The target is a response regulator receiver domain-containing protein from the Rhizobium/Agrobacterium group.

Target sequence: MSYNVLIVEDQPLIALNLEDAVTELGHHSVGIASNMYQALMLAENVDMAFVDVNLEDGPTGPIVGRTLAEADVAVLFMTSDPGALRGGVPGALGVMRKPVMDLELIEAIRYVADRRSGNQEVAAPKSLTQFDDKNIHAI

Starting binder: HLSPEERERRAKEKIARVEPKIRARGEQWEAGYAPLNAMRKRIEAKKRAGPTEEIRREQEEFERELDAYIEEMSEKLSPLMKEVRAIRAEYP

Structure prediction before any mutation:
């Protein structure tokens, strides 16, 4: 299944590496957003999003991710400070601590795609912290 | 009746009116997030001396406050995202 993927990350080399992995797995990148405004401008027909907490305009990632998740986007956070999301973000799948190695990145993209396709029983990568009980209220 | 150039100009004008609202929501988010993040850092520092019942209660309060703030701000941001989508649908 090919999905439309939004990347929300302000560090260019990290964003490009993630975009390369996304397209290598057969998905389409809608673009790279480095701040909240850009993320909302690119958030048309998005199926999956990878979101950092700290962006060019400050730590706006949590609200970006929640807003996307509320719009039925499969959201995974990738950040150097996962403690900023302690308690979870309602509707989001989880968080991974950066740096994410290439094999972990591929596993993460496959996991999010499987969850987007409705497979709730797929095993999460070991380095991914799931936001389990928050999804109960996403109806 | 509108030319492609006129449609693009109208779309840009309407988007330009939404952009400052989105930026204001980002500033509002940062203003409320900063004290929550400071609370988290203080709790993390206290936990280095070992967990206590008081620290556990503080952590639960932080999580509730953060969750509530994320929800409040997302409810204010979501209509702006929908407004941008509507403009793009009208002026492709």
């Amino acid at each position: 299944m090919s999905y439309n993927v939004l990347i929300v990350e302000d560090q260019p080399l990290i964003a490009l590496n993630l975009e390369d992995a996304v397209t290598e797995l057969g998905h389409h990148s809608v673009g790279i957003a480095s701040n909240m405004y850009q993320a909302l401008m690119l958030a048309e027909n998005v199926d999956m999003a990878f979101v950092d907490v700290n962006l060019e305009d400050g730590p706006t990632g949590p609200i970006v991710g929640r807003t996307l998740a509320e719009a039925d986007v499969a959201v995974l956070f990738m950040t150097s400070d996962p403690g900023a999301l302690r308690g979870g973000v309602p509707g989001a799948l989880g968080v991974m601590r950066k740096p994410v190695m290439d094999l972990e990145l591929i596993e993460a993209i496959r996991y999010v795609a499987d969850r987007r396709s409705g497979n709730q029983e797929v095993a999460a990568p070991k380095s991914l912290t799931q936001f389990d009980d928050k999804n109960i209220h996403a109806i | 009746h509108l030319s492609p150039e006129e449609r693009e100009r109208r779309a840009k004008e309407k988007i330009a009116r939404v952009e400052p609202k989105i930026r204001a929501r980002g500033e509002q988010w940062e203003a409320g997030y900063a004290p929550l993040n400071a609370m988290r850092k203080r709790i993390e520092a206290k936990k280095r001396a070992g967990p206590t019942e008081e620290i556990r209660r503080e952590q639960e309060e932080f999580e509730r406050e953060l969750d509530a703030y994320i929800e409040e701000m997302s409810e204010k941001l979501s209509p702006l995202m929908k407004e941008v989508r509507a403009i793009r649908a009208e002026y492709p």

All structures and binding outcomes here are a computer model's predictions, not measurements.

What happens when the starting binder receives Leu2Phe, Arg25Gln and Ile43Val?

Predicted binding is about the same, so the starting design remains the running best. Binder positions 2 and 43 make no lasting contact before or after, and Gln25, like the arginine, only grazes the target's Met36.

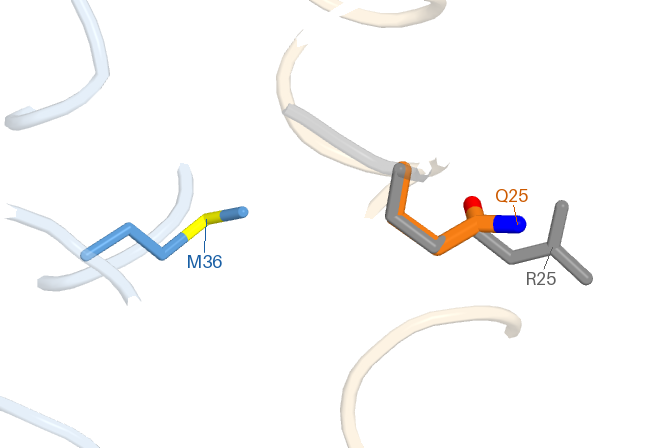
Arg25Gln beside target Met36, with the old side chain gray, the new one orange and the target blue. Each close-up shows one of several predicted models, with close polar atoms joined by dashes; a bond that most other predictions lack is treated as absent in the text.

How does the binder fare with Ile15Phe, Arg23Lys and Arg25Phe?

It is predicted to bind more tightly and becomes the running best. Phe25 rests against target Met36 and Ile63, where arginine merely brushed Met36. An aromatic ring plausibly suits these nonpolar side chains better than a charged group, though its effect is not isolated. Binder position 15 still meets target Met41, and position 23 stays unengaged.

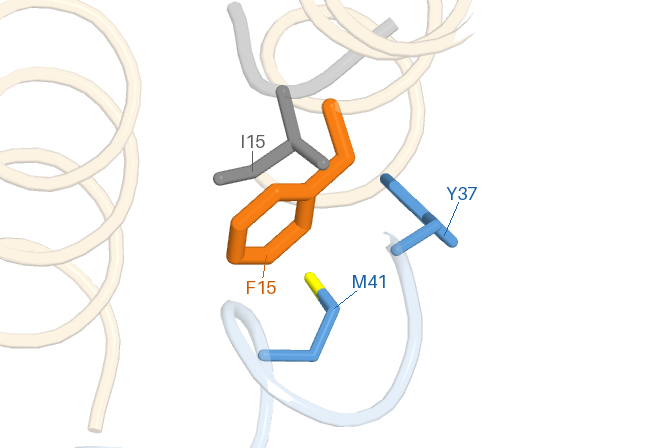
Ile15Phe with target Tyr37 and Met41.

What do Arg40Lys, Ser74Asn and Ser78Glu do?

They are expected to hurt greatly and are dropped. Previously, binder Arg40 formed a salt bridge with target Asp81, and both serines hydrogen-bonded to target Glu70. A new glutamate might repel that acid, but the model cannot place this variant reliably, so the cause is uncertain.

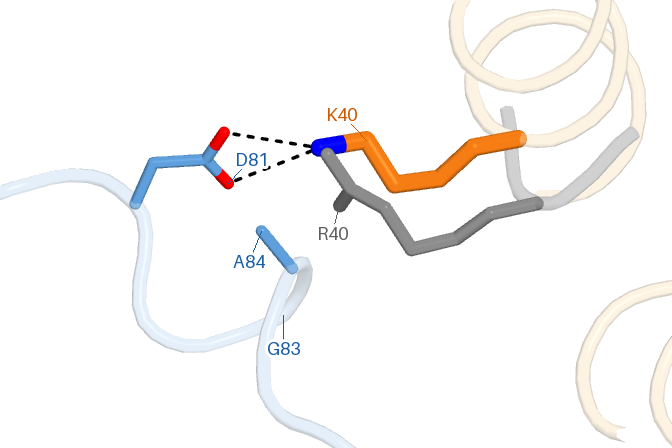
Arg40Lys with target Asp81, Gly83 and Ala84.

Do Gly26Val, Ile87Lys and Arg88Glu change the prediction?

By the model, this variant is more likely to bind, and it becomes the running best. Val26 lies against target Met36 and Tyr37, probably filling space that glycine left empty. Binder position 87 stays out of contact, and position 88 loses a hydrogen bond to the backbone of target Met41. The binder also shifts: its Lys14 pairs with target Glu44, its Glu19 hydrogen-bonds to target Tyr37, and its Arg40 salt bridge disappears.

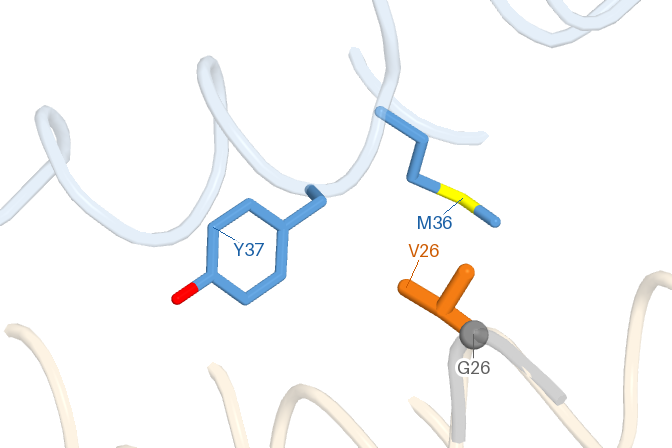
Gly26Val with target Met36 and Tyr37, the old binder laid onto the new pose.

What follows from Phe15Ile, Phe25Arg and Lys87Ile?

Binding is predicted to be weaker, so the running best stands. Arg25 gives up the ring's packing against target Met36 and Ile63. That seems the likeliest cause, since Ile15 still touches target Met41 and binder position 87 remains unengaged.

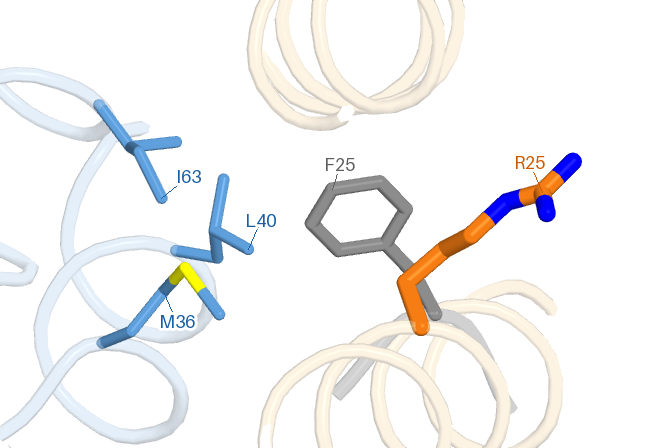
Phe25Arg with target Met36, Leu40 and Ile63.

How does a variant with Trp29Ile, Glu63Asp and Ser74Gln compare?

It is far less likely to bind, by the model, and is set aside. In the running best, Trp29 covers target Met36, Thr60 and Ile63, binder Glu63 pairs with target Arg86, and binder Ser74 touches target Ile63. Isoleucine may be too small to stand in for tryptophan, but no dependable structure emerges to show this.

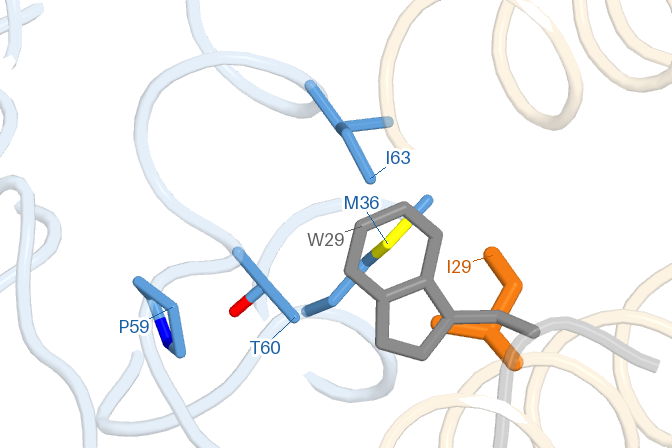
Trp29Ile with target Met36, Pro59, Thr60 and Ile63.

What is the effect of Ile70Met, Met81Phe and Ala86Gln?

These replacements are expected to hurt and are not kept. Met70 adds contact with target Pro62, and Phe81 with target Leu40 and Ala71, while binder position 86 stays marginal. Elsewhere, binder Leu66 leaves target Pro59 and binder Ser74 leaves target Ile63. The bulkier ring may disturb the fit, but the contacts give no clear explanation.

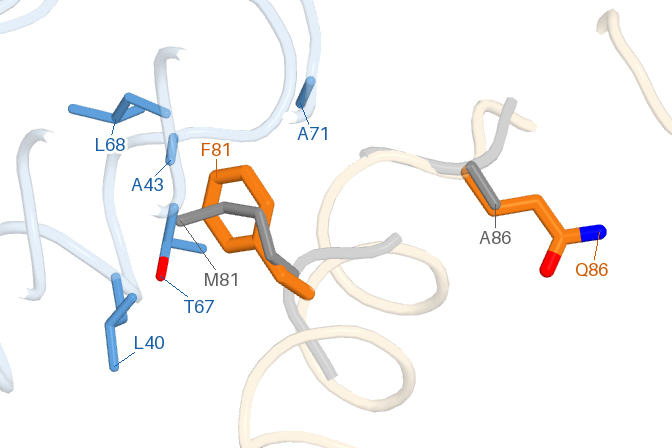
Met81Phe and Ala86Gln with target Leu40, Ala43, Thr67, Leu68 and Ala71.

Where do Ala49Arg, Leu80Val and Lys87Ile leave the design?

It is predicted to bind more tightly, and all three replacements join the running best. None of these positions holds a contact before or after, so any benefit is presumably indirect. Binder Trp29 gains a hydrogen bond to the backbone of target Asp57 and packing against Pro59, while binder Tyr33 reaches target Gly58. Some contacts disappear, including the salt bridge to target Arg86.

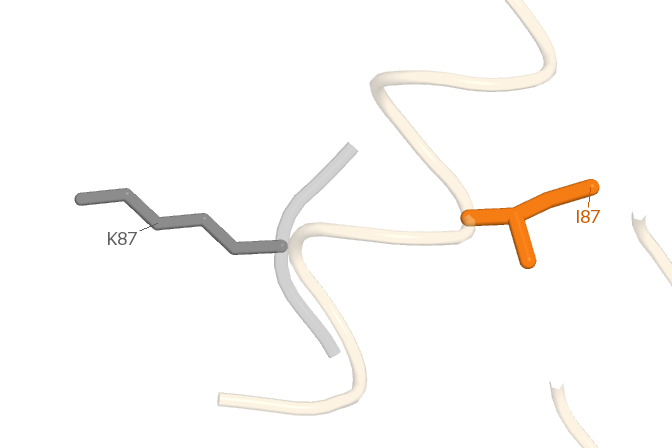
Lys87Ile, the old binder laid onto the new pose, with no target residue near enough to draw.

What comes of Trp29Ile, Leu66Val and Met81Leu?

Much weaker binding is predicted, and the variant is discarded. Ile29 still touches target Met36 and Ile63 but loses Pro59 and Thr60, and it lacks the ring nitrogen to bond with Asp57. Val66 no longer reaches target Pro59, Leu81 loses target Leu40, and binder Phe25 loses its packing too. Together, the shorter side chains appear to leave this surface poorly covered.

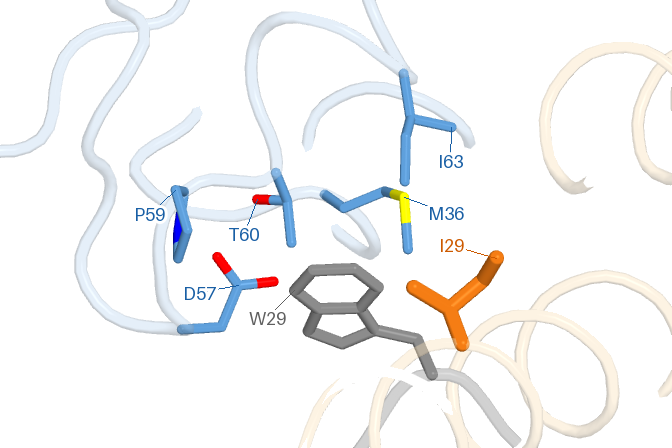
Trp29Ile with target Met36, Asp57, Pro59, Thr60 and Ile63.

Do Phe15Gln, Glu19Ile and Glu75Trp make a difference?

The variant is about as likely to bind, by the model, and the running best stays. Gln15 loses target Met41, Ile19 keeps Met41 but loses the hydrogen bond to target Tyr37, and Trp75 forfeits a salt bridge with target Arg66. These contacts seem dispensable while the rest of the interface holds.

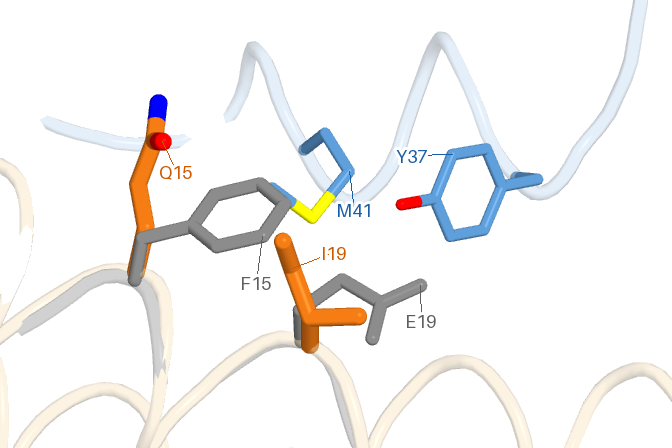
Glu19Ile and Phe15Gln with target Tyr37 and Met41.

How does the model respond to Met73Phe, Glu75Tyr and Arg85Val?

It predicts far weaker binding, so none is kept. Phe73 settles against target Met36 and Ile63, while binder Phe25 loses both and binder Val26 loses Met36. The new ring may be competing for an occupied patch. Tyr75 also loses the salt bridge to target Arg66, and Val85's new contacts with target Asn45 and Val73 apparently cannot compensate.

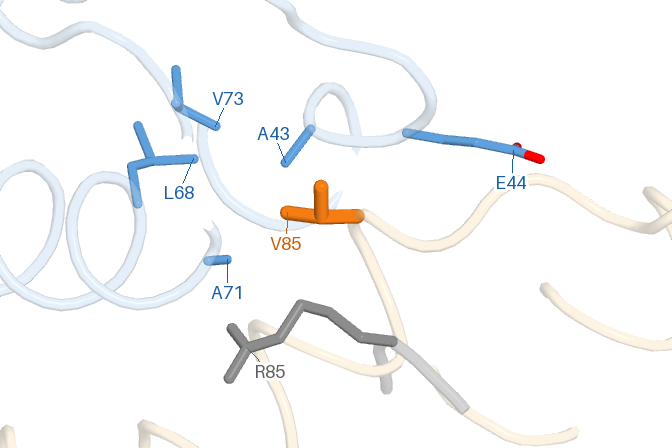
Arg85Val with target Ala43, Glu44, Leu68, Ala71 and Val73, the old binder laid onto the new pose.

What about Phe15Trp, Lys23Arg and Ile70Leu?

They are expected neither to help nor to hurt, and are left out. Trp15 meets target Met41 as phenylalanine did. Arg23 and Leu70 turn glancing contacts into packing against target Tyr37 and Ile63, respectively. Each replacement preserves the side chain's character, which may explain the tolerance.

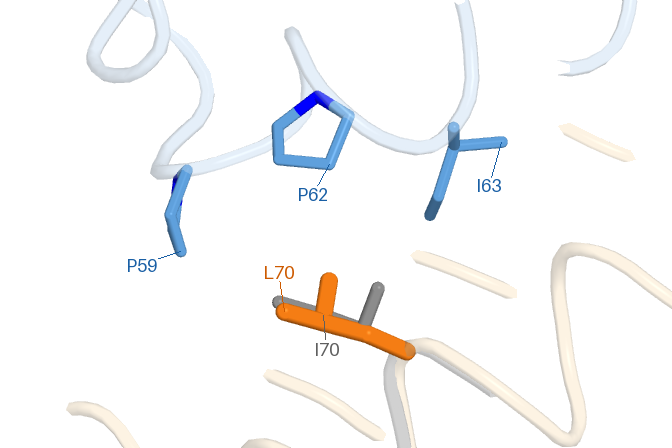
Ile70Leu with target Pro59, Pro62 and Ile63.

How do Ile70Val, Glu75Thr and Ser78Pro turn out?

Predicted binding hardly moves, and the running best is retained. Val70 touches target Ile63, Thr75 loses the salt bridge to target Arg66, and Pro78 trades a hydrogen bond with target Glu70 for packing. Proline often disrupts helices, yet this combination shows no clear penalty.

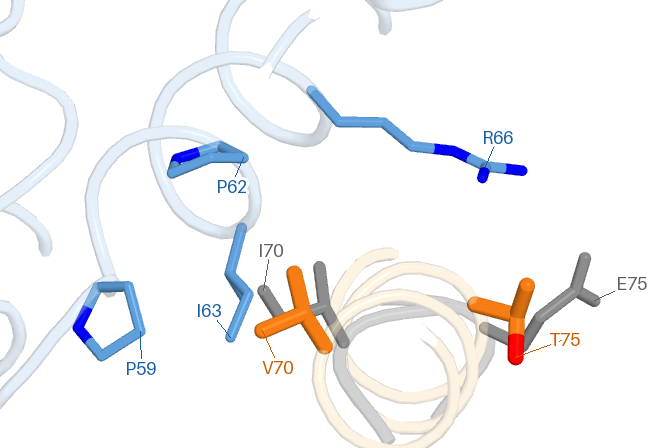
Ile70Val and Glu75Thr with target Pro59, Pro62, Ile63 and Arg66.

What results from Glu75Asp, Leu77Ala and Glu88Lys?

The variant is predicted to bind about equally well and is not adopted. Asp75 preserves the salt bridge to target Arg66, while Ala77 gives up leucine's packing against target Leu40 and Thr67. Lys88 removes a negative charge near target Glu44 and hydrogen-bonds to the target backbone at Leu40, Met41 and Ala43. Gain and loss may cancel.

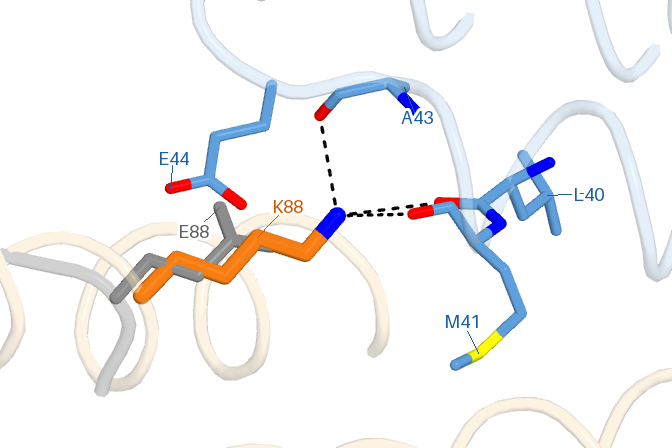
Glu88Lys with target Leu40, Met41, Ala43 and Glu44.

What happens with Phe25Asp, Ile70Thr and Glu71Gln?

By the model, binding becomes much less likely, so the running best stands. Asp25 loses target Met36 and Ile63, and Gln71 loses a salt bridge to target Arg66. The binder sits differently, with its Thr70 now against target Met36. A short, charged aspartate is probably a poor match for the nonpolar patch, though the other replacements may contribute.

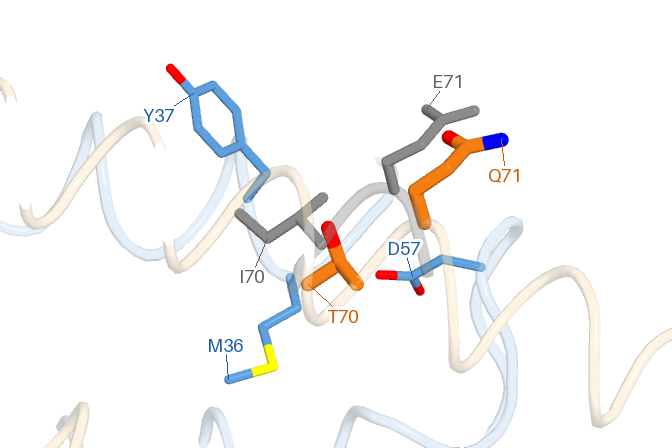
Ile70Thr and Glu71Gln with target Met36, Tyr37 and Asp57, the old binder laid onto the new pose.

How does the design take Ile22Phe, Trp29Phe and Ser74Glu?

The combination is expected to hurt badly and is dropped. Ile22 had nestled among target Tyr37, Leu40 and Met41, where a ring might be crowded, and Ser74 had touched target Arg66. Phe29 cannot supply tryptophan's hydrogen bond to target Asp57. With no trustworthy placement of the variant, the cause stays open.

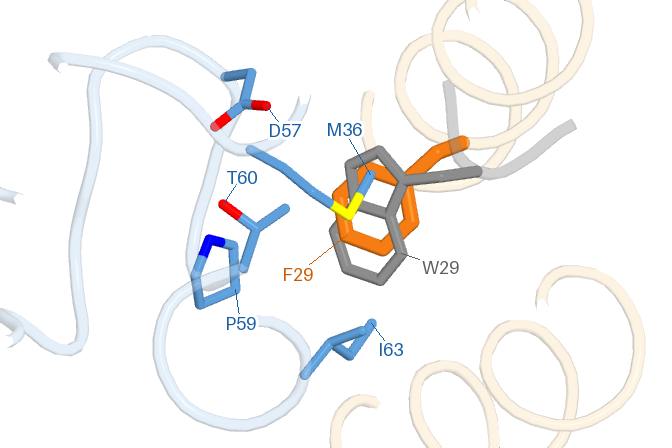
Trp29Phe with target Met36, Asp57, Pro59, Thr60 and Ile63.

What do Phe15Ile, Phe25Arg and Val26Gly bring?

The variant is predicted to bind far more weakly and is not kept. The old side chains covered target Met41, Met36, Ile63 and Tyr37, and without them the model finds no convincing arrangement. Reverting binder positions 15 and 25 cost less when Val26 remained, which suggests that the valine matters, although the designs differ elsewhere too.

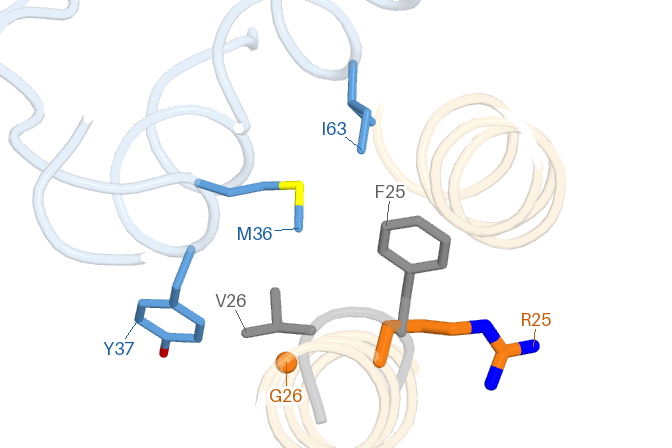
Phe25Arg and Val26Gly with target Met36, Tyr37 and Ile63, the variant laid onto the earlier design's pose.

The overall best carries Ile15Phe, Arg23Lys, Arg25Phe, Gly26Val, Ala49Arg, Leu80Val and Arg88Glu. By the model, it is far more likely to bind than the starting design, and its interface is confidently predicted.

Final binder: HLSPEERERRAKEKFARVEPKIKAFVEQWEAGYAPLNAMRKRIEAKKRRGPTEEIRREQEEFERELDAYIEEMSEKLSPVMKEVRAIEAEYP

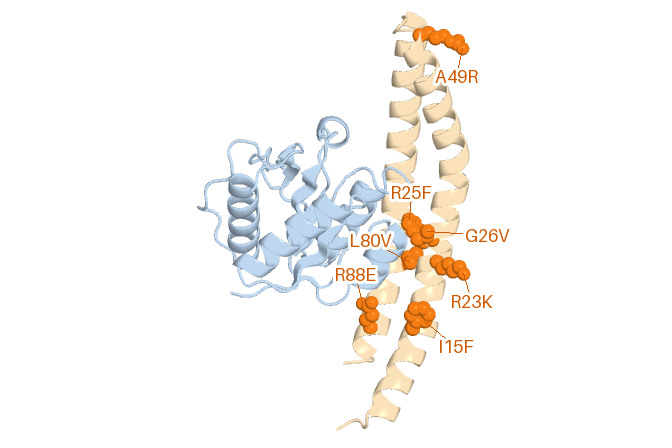
The final complex, with the target pale blue, the binder pale orange and side chains that differ from the start as orange spheres.

The predictions favor nonpolar coverage of the target's Met36, Tyr37, Leu40 and Ile63. On the binder's first helix, that means branched side chains at 22 and 26, an aromatic ring at 25, and tryptophan at 29, which also reaches the target's loop at Asp57 and Pro59. On the second helix, they favor keeping flexible Met81 against target Leu40 and Thr67, with small Ser74 and acidic Glu71 near target Arg66. Binder positions 15, 19, 75 and 78 appear more forgiving.

They argue against charge at binder position 25, glycine at 26, smaller side chains at 29, and added bulk at 73, 74 or 81. Because the replacements always came in groups, each of these preferences is an inference.